Side-chain substitutions in a minibinder against a fungal amidase

The target is peptide-N4-(N-acetyl-beta-glucosaminyl)asparagine amidase A, from sordariomyceta.

Target sequence: MPHRLPDPASLVAGVSSSPAFSLKMGSSPVMSDVSQALEIARESPAGASDPTVSKILDQAIASIWNKIQAQPDDYVMTRDEFSVFNYFQHRFNGDKTAVAARARYWNSTKA

Starting minibinder sequence: QRFSRSMSAEQALAALRGLAEKHGSPEARGVLEQWEVDYEMVKDRPEALEFLGEEVAGNANYYYDRLEQ

Structure prediction before any mutation:
């Protein structure tokens, strides 16, 4: 009996941003792991090159950037997200969307 | 390392400006330019300025290594 290769057309389309989103708590990234990875990466080039550290941070910045791009006029980073974004600022130099997201962060911290 | 996380934002930015004058890559100069924009936004807000200083100093070693190559 022949096996079928997965068809690229099986990609889920039209996934809703419904309340079901909150049911991912058991599989959600742990921000303490992201913060630990960031600390290791900022301490030394060897820490920055660690494959586990790099993977965690690359996944974190991709998630943050996707959230910003989904709401480019409105998304406000958390403090922890902002620290990850600062580590990767060199990727976003001069990007108008990134500049605006940074300004929104600072404005959100006003007492 | 030349940068500690206890440096003020002004101290960290001044040190990076000196390096950028002599060695700075366009990538490192671009980061510095953004941090100067941030400084101007928060310089009169002590808690935000303290946090900016921690972030600049904490990441500056990464750019310091690139500037010194």
């Amino acid at each position: 009996m022949p096996h079928r290769l997965p068809d690229p057309a099986s990609l889920v389309a039209g996934v809703s941003s419904s309340p079901a989103f909150s049911l991912k708590m058991g599989s959600s990234p742990v921000m303490s792991d992201v913060s630990q990875a960031l600390e290791i990466a900022r301490e030394s080039p060897a820490g920055a090159s660690d494959p586990t550290v790099s993977k965690i941070l690359d996944q974190a910045i991709a998630s943050i950037w996707n959230k910003i791009q989904a709401q480019p006029d409105d998304y406000v980073m958390t403090r922890d997200e902002f620290s990850v974004f600062n580590y990767f600022q060199h990727r976003f130099n001069g990007d108008k969307t990134a500049v605006a997201a940074r300004a929104r962060y600072w404005n959100s911290t006003k007492a | 390392q030349r940068f500690s996380r206890s440096m003020s934002a002004e101290q960290a930015l001044a040190a990076l400006r000196g390096l950028a004058e002599k060695h700075g890559s366009p990538e490192a100069r671009g980061v510095l330019e953004q941090w100067e924009v941030d400084y101007e936004m928060v310089k009169d807000r002590p808690e935000a300025l303290e946090f900016l200083g921690e972030e600049v100093a904490g990441n500056a070693n990464y750019y310091y290594d690139r500037l010194e190559q």

Every structure here is a computer model, and every effect on binding is predicted from those models rather than measured.

1. We begin with Glu55Gln, in the binder's third helix. The glutamate forms a salt bridge with target Arg42 and hydrogen bonds with target Ser83 and Asn86. The substitution is predicted to be neutral, so the starting design remains our parent sequence, the best so far. Glutamine keeps the hydrogen bonds but gives up the salt bridge, and binder Tyr62 loses touch with target His90. The charge at position 55 therefore seems dispensable, at least while the hydrogen bonding survives.

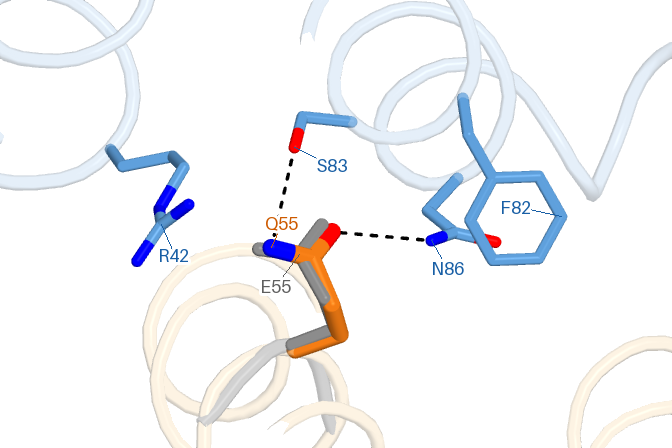
Glu55Gln, with the old side chain in gray, the new one in orange, and target Arg42, Phe82, Ser83 and Asn86 in blue. These views use one predicted model apiece and draw its polar contacts as dashes; the text follows the consensus of the predictions, so the two can differ.

2. One turn back along that helix, consider Phe51Pro. The phenylalanine ring nestles among target Arg79, Phe82, Tyr105 and Trp106. Computed binding goes down. Proline reaches only Trp106, and although binder Glu54 gains a salt bridge to target Arg79, binder Glu55 loses its own to target Arg42. The small ring probably leaves this aromatic pocket underfilled, and proline, lacking a backbone NH, may also disturb the helix.

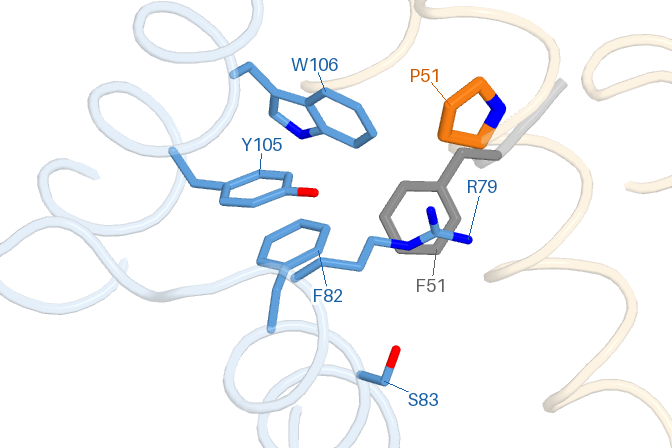
Phe51Pro, shown with target Arg79, Phe82, Ser83, Tyr105 and Trp106.

3. Gly58Asp adds a side chain further along the third helix, where glycine only grazes target Arg42. This candidate ranks higher and becomes the parent sequence. The aspartate lies against Arg42 and forms a salt bridge with it, while binder Asn59 comes into contact with target Asn86. The likely explanation is that a nearly idle position now offers a negative charge to a positive neighbor.

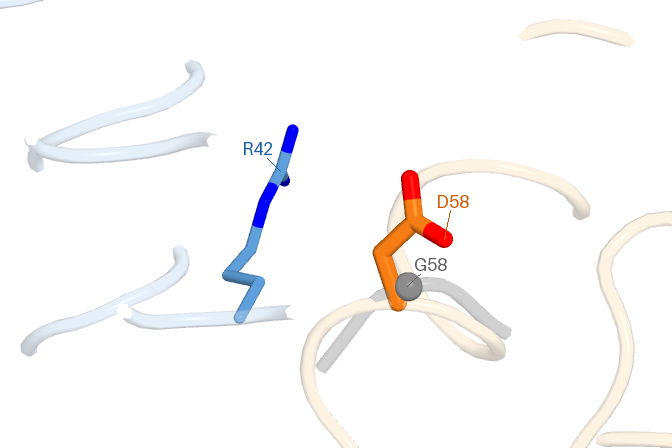
Gly58Asp beside target Arg42.

4. We move to the binder's second helix for Arg29Met, at a position with no lasting contact with the target. Computed binding is essentially unchanged, and the substitution is not kept. Methionine does not engage the target either, which is presumably why exchanging a charged side chain for a hydrophobic one matters so little.

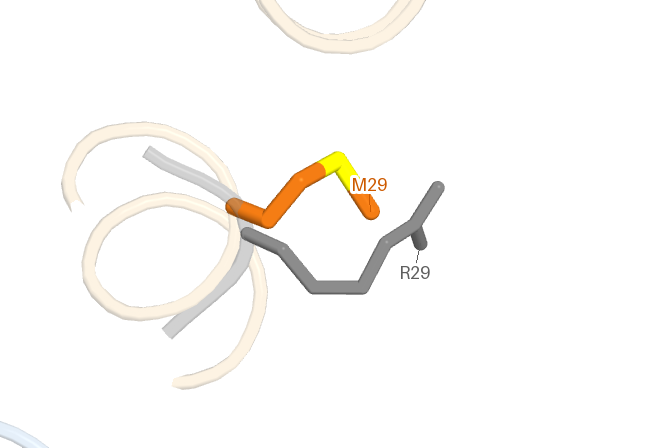
Arg29Met, with no target residue near enough to be drawn.

5. Phe51Tyr puts a hydroxyl on the binder ring that sits among target Arg79, Phe82, Tyr105 and Trp106. The calculation strongly disfavors it. Tyrosine keeps all those neighbors and even adds a hydrogen bond to target Ser83, but binder Arg45 loses its hydrogen bond to target Thr109 and its contact with target Lys110. Perhaps the hydroxyl is costly to bury, or shifts the binder enough to loosen that other patch. Notice that a new hydrogen bond does not guarantee a better design.

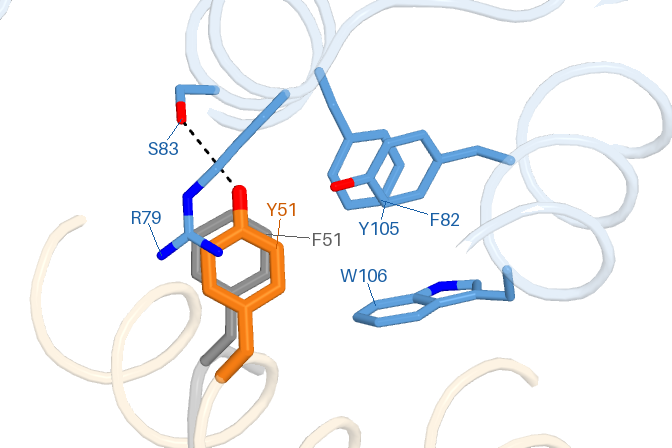
Phe51Tyr among target Arg79, Phe82, Ser83, Tyr105 and Trp106.

6. Now take Asp38Leu, in the second helix. The aspartate makes a salt bridge with target Arg102, and both touches and hydrogen-bonds to target Trp106. The substitution is predicted to be highly deleterious. The modelling finds no reliable placement for this candidate, so we have no new contacts to inspect. Leucine is similarly branched but can neither pair with a charge nor accept a side-chain hydrogen bond, which suggests that those polar interactions help anchor the binder.

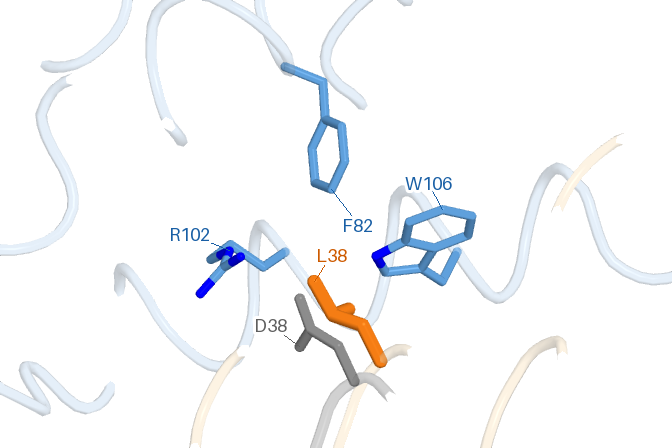
Asp38Leu, shown with target Phe82, Arg102 and Trp106.

7. Arg45Met lies in the loop between the binder's second and third helices. The arginine hydrogen-bonds to the backbone of target Trp106 and Thr109 and to the Thr109 side chain, and it leans on target Lys110. This change is expected to hurt. Methionine still touches Thr109 and Lys110, but the hydrogen bonds are gone. A long, flexible side chain apparently cannot stand in for arginine without its hydrogen-bond donors.

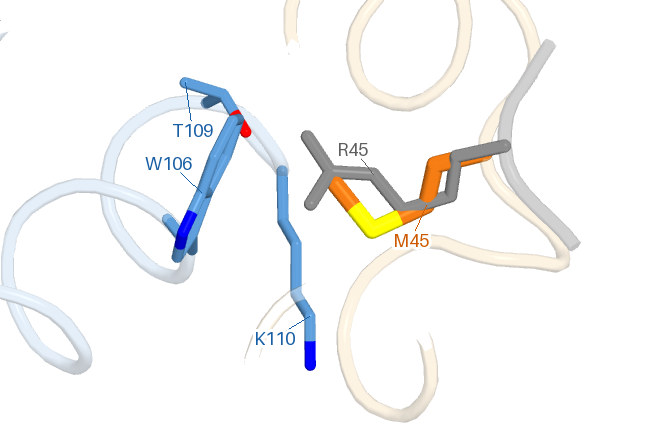
Arg45Met next to target Trp106, Thr109 and Lys110.

8. Asp58Arg reverses the charge of the binder residue that rests against target Arg42 and forms a salt bridge with it. The candidate ranks lower than the parent sequence. The new arginine still touches Arg42, but now positive charge faces positive charge. Contacts also disappear between binder Glu27 and target His90, and between binder Asn59 and target Asn86. Taking glycine, aspartate and arginine together, we can infer that the sign of the charge matters more here than simply filling space.

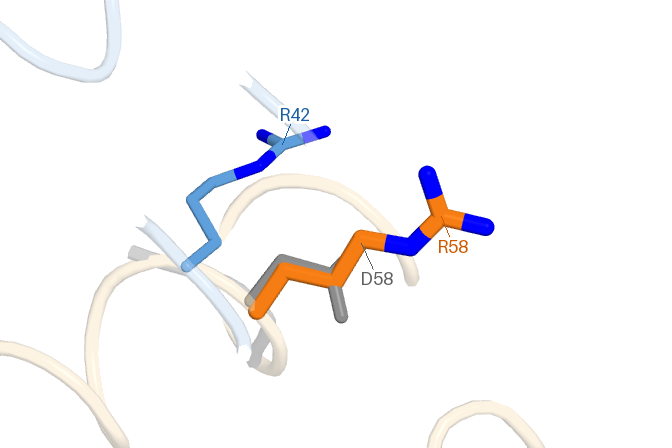
Asp58Arg beside target Arg42.

9. Near the end of the third helix comes Asp65Val, where the aspartate rests on target Pro45. Here computed binding falls. Valine makes no persistent contact with the target, although binder Tyr62 now meets target Tyr87, and binder Tyr63 hydrogen-bonds to the Tyr87 backbone and touches target His90. Those gains do not compensate. The cost could lie in the lost charge, or in valine's branching close to the backbone, which helices accommodate poorly.

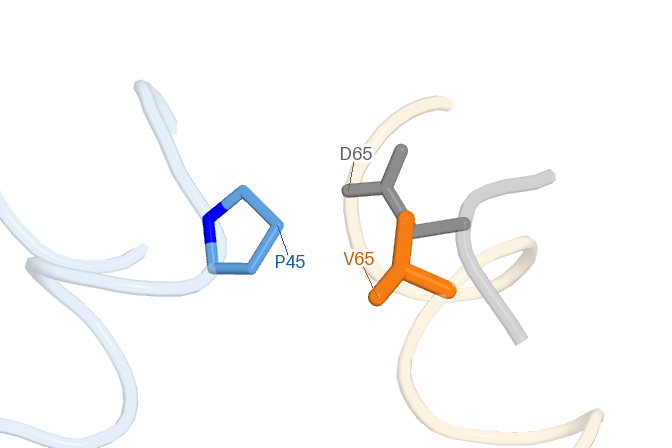
Asp65Val, shown with target Pro45.

10. Met41Phe places an aromatic ring in the second helix, where methionine lies against target Ala103 and Trp106. The result is a steep drop in predicted binding. Phenylalanine touches the same residues, and binder Tyr62 and Tyr63 gain interactions with target Tyr87, so the contacts do not explain the loss. One possibility is that a rigid ring fits badly where flexible methionine can adapt.

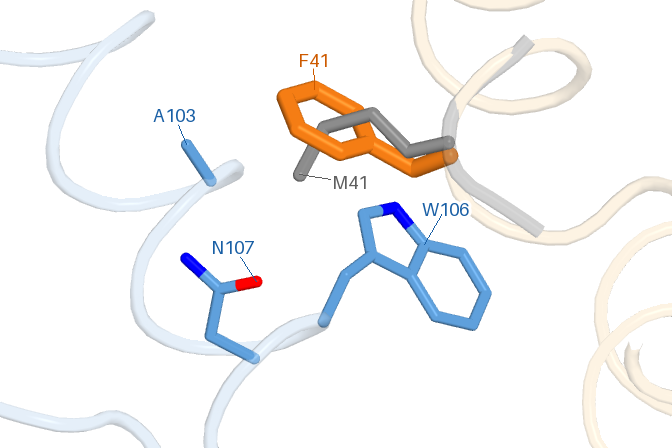
Met41Phe near target Ala103, Trp106 and Asn107.

11. With Asp65Gln, a longer, uncharged side chain replaces the binder aspartate that touches target Pro45. It is predicted to be deleterious. Glutamine preserves the Pro45 contact and is generally comfortable in a helix. Neither lost contact nor branching can therefore account for both this result and that of valine, and the missing negative charge becomes the more plausible common cause.

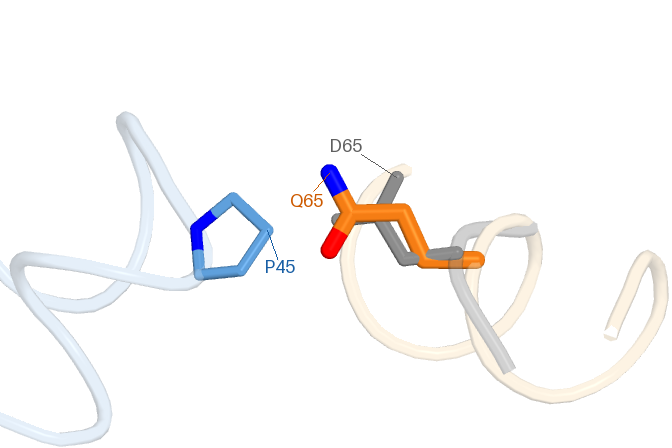
Asp65Gln beside target Pro45.

12. Back in the second helix we have Gln34Ile, at a glutamine that lies along target Gln89 and Arg102. This candidate ranks far lower. Isoleucine retains both neighbors. Elsewhere, binder Tyr63 gains a hydrogen bond to target His90, and binder Arg5 comes close to the like charge of target Arg42. That repulsion may contribute, and a branched hydrocarbon may suit these polar surroundings poorly, but the contacts alone do not account for so large an effect.

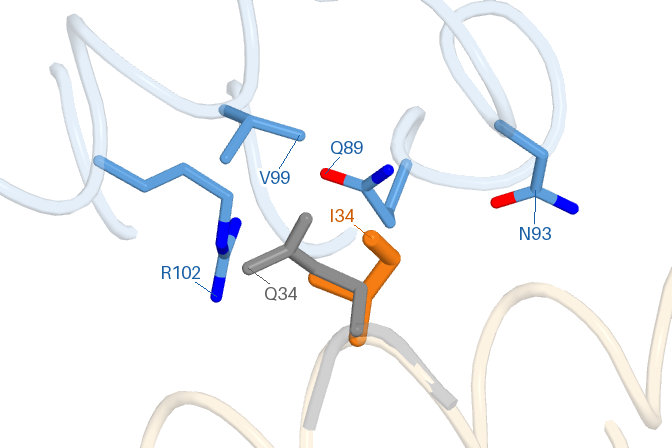
Gln34Ile among target Gln89, Asn93, Val99 and Arg102.

13. Arg45Tyr returns us to the binder's loop arginine, which hydrogen-bonds to target Trp106 and Thr109 and touches target Lys110. The substitution is disfavored by the calculation. Tyrosine holds on to Lys110 alone. Binder Met41 gains a backbone hydrogen bond to that lysine but leaves target Trp106, and binder Asn59 and Asp65 part from target Asn86 and Pro45, respectively. As with methionine, the probable cause is the loss of arginine's hydrogen bonds.

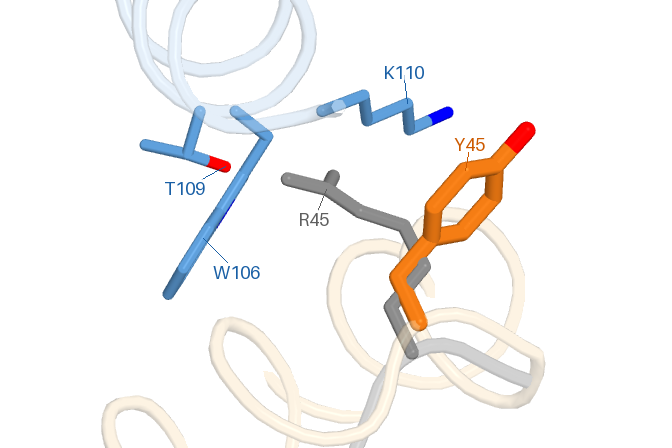
Arg45Tyr next to target Trp106, Thr109 and Lys110.

14. Asp65Thr swaps the third-helix aspartate resting on target Pro45 for a small residue with a hydroxyl. Computed binding goes down. Threonine maintains that contact, and binder Tyr63 picks up one with target His90. Valine, glutamine and threonine all remove a negative charge, which points to a role for the carboxylate. We see no salt bridge from Asp65 to the target, however, so that reading stays tentative.

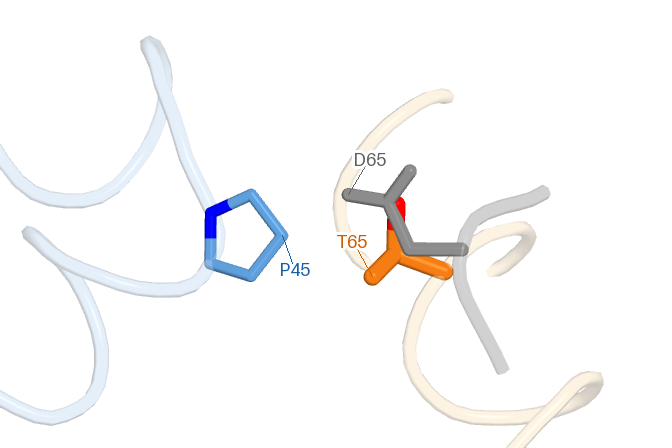
Asp65Thr, shown with target Pro45.

15. Asn59Glu changes a third-helix residue that touches target Asn86 and hydrogen-bonds to the backbone of target Tyr87. It is predicted to be beneficial, and it joins Gly58Asp in the parent sequence. Glutamate trades those contacts for a salt bridge with target Arg42, while binder Glu55 and Asp58 lose theirs. Binder Arg2 gains a hydrogen bond to the Arg42 backbone, and binder Trp35 and Tyr62 settle against target Asn86 and Tyr87, respectively. Since Arg42 has switched partners, the benefit may come from a better-placed charge, from the accompanying rearrangement, or from both.

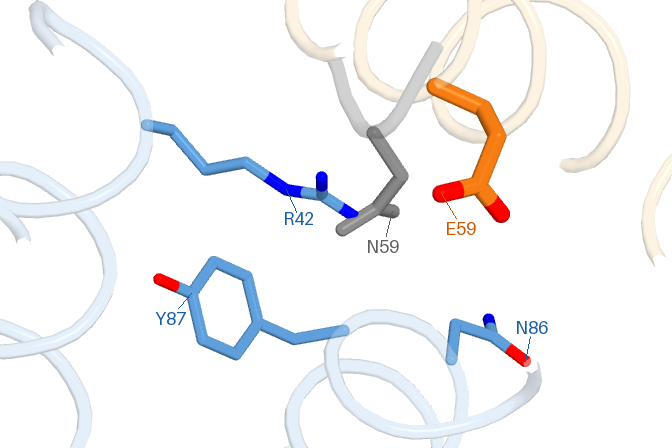
Asn59Glu near target Arg42, Asn86 and Tyr87.

16. Ala48Ile enlarges a residue early in the third helix, where alanine touches target Trp106. The candidate ranks about level with the parent sequence, so alanine stays. Isoleucine reaches target Thr109 as well as Trp106. Binder Glu27 gains a backbone hydrogen bond to target Asn93, and binder Glu54 a salt bridge to target Arg79. Against that, binder Glu59 loses its salt bridge, and binder Arg45 and Tyr62 separate from target Lys110 and Tyr87, respectively. The gains and losses appear to cancel.

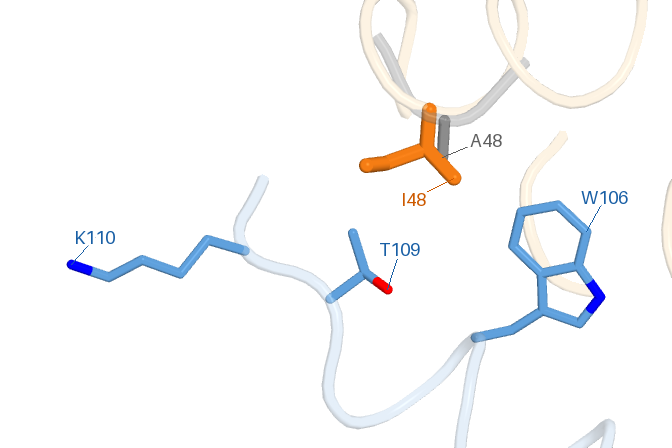
Ala48Ile, shown with target Trp106, Thr109 and Lys110.

The best design overall carries Gly58Asp and Asn59Glu. It ranks far above the starting design, and its interface is predicted with confidence.

Final minibinder sequence: QRFSRSMSAEQALAALRGLAEKHGSPEARGVLEQWEVDYEMVKDRPEALEFLGEEVADEANYYYDRLEQ

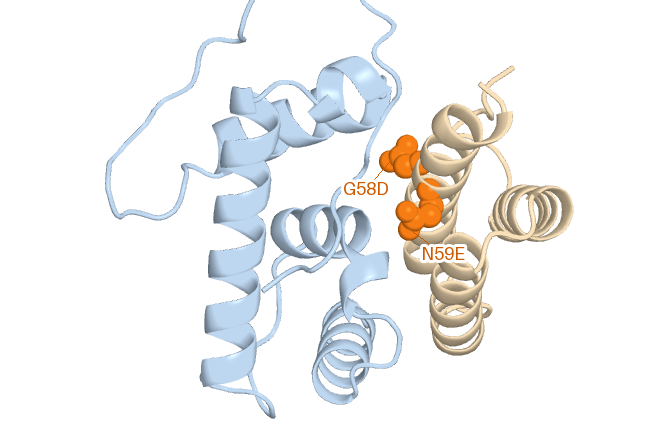
The whole final complex, with the target in pale blue, the binder in pale orange, and the side chains introduced by Gly58Asp and Asn59Glu as orange spheres.

So what does this target want from a binder? Around target Arg42, the predictions favor acidic side chains, with aspartate at binder position 58 and glutamate at 59, while an arginine at 58 is best avoided. Binder position 55 hydrogen-bonds to target Ser83 and Asn86, and in the starting design glutamine serves about as well as glutamate. Beside target Pro45, aspartate at binder position 65 is preferred to every uncharged replacement tried.

Around target Trp106, the predictions favor keeping a precise mix of binder residues: Phe51 as a plain aromatic ring in the pocket, Met41 as a flexible hydrophobic side chain, Asp38 as the acidic partner of target Arg102, Gln34 as a polar neighbor of that same arginine, and Arg45 as a hydrogen-bond donor. They argue most strongly against tyrosine at 51, phenylalanine at 41, leucine at 38 and isoleucine at 34, and also against proline at 51 and methionine or tyrosine at 45. Binder positions 29 and 48 tolerate the substitutions tried, but nowhere does a more hydrophobic side chain raise computed binding. The predicted gains come with negative charge placed beside target Arg42.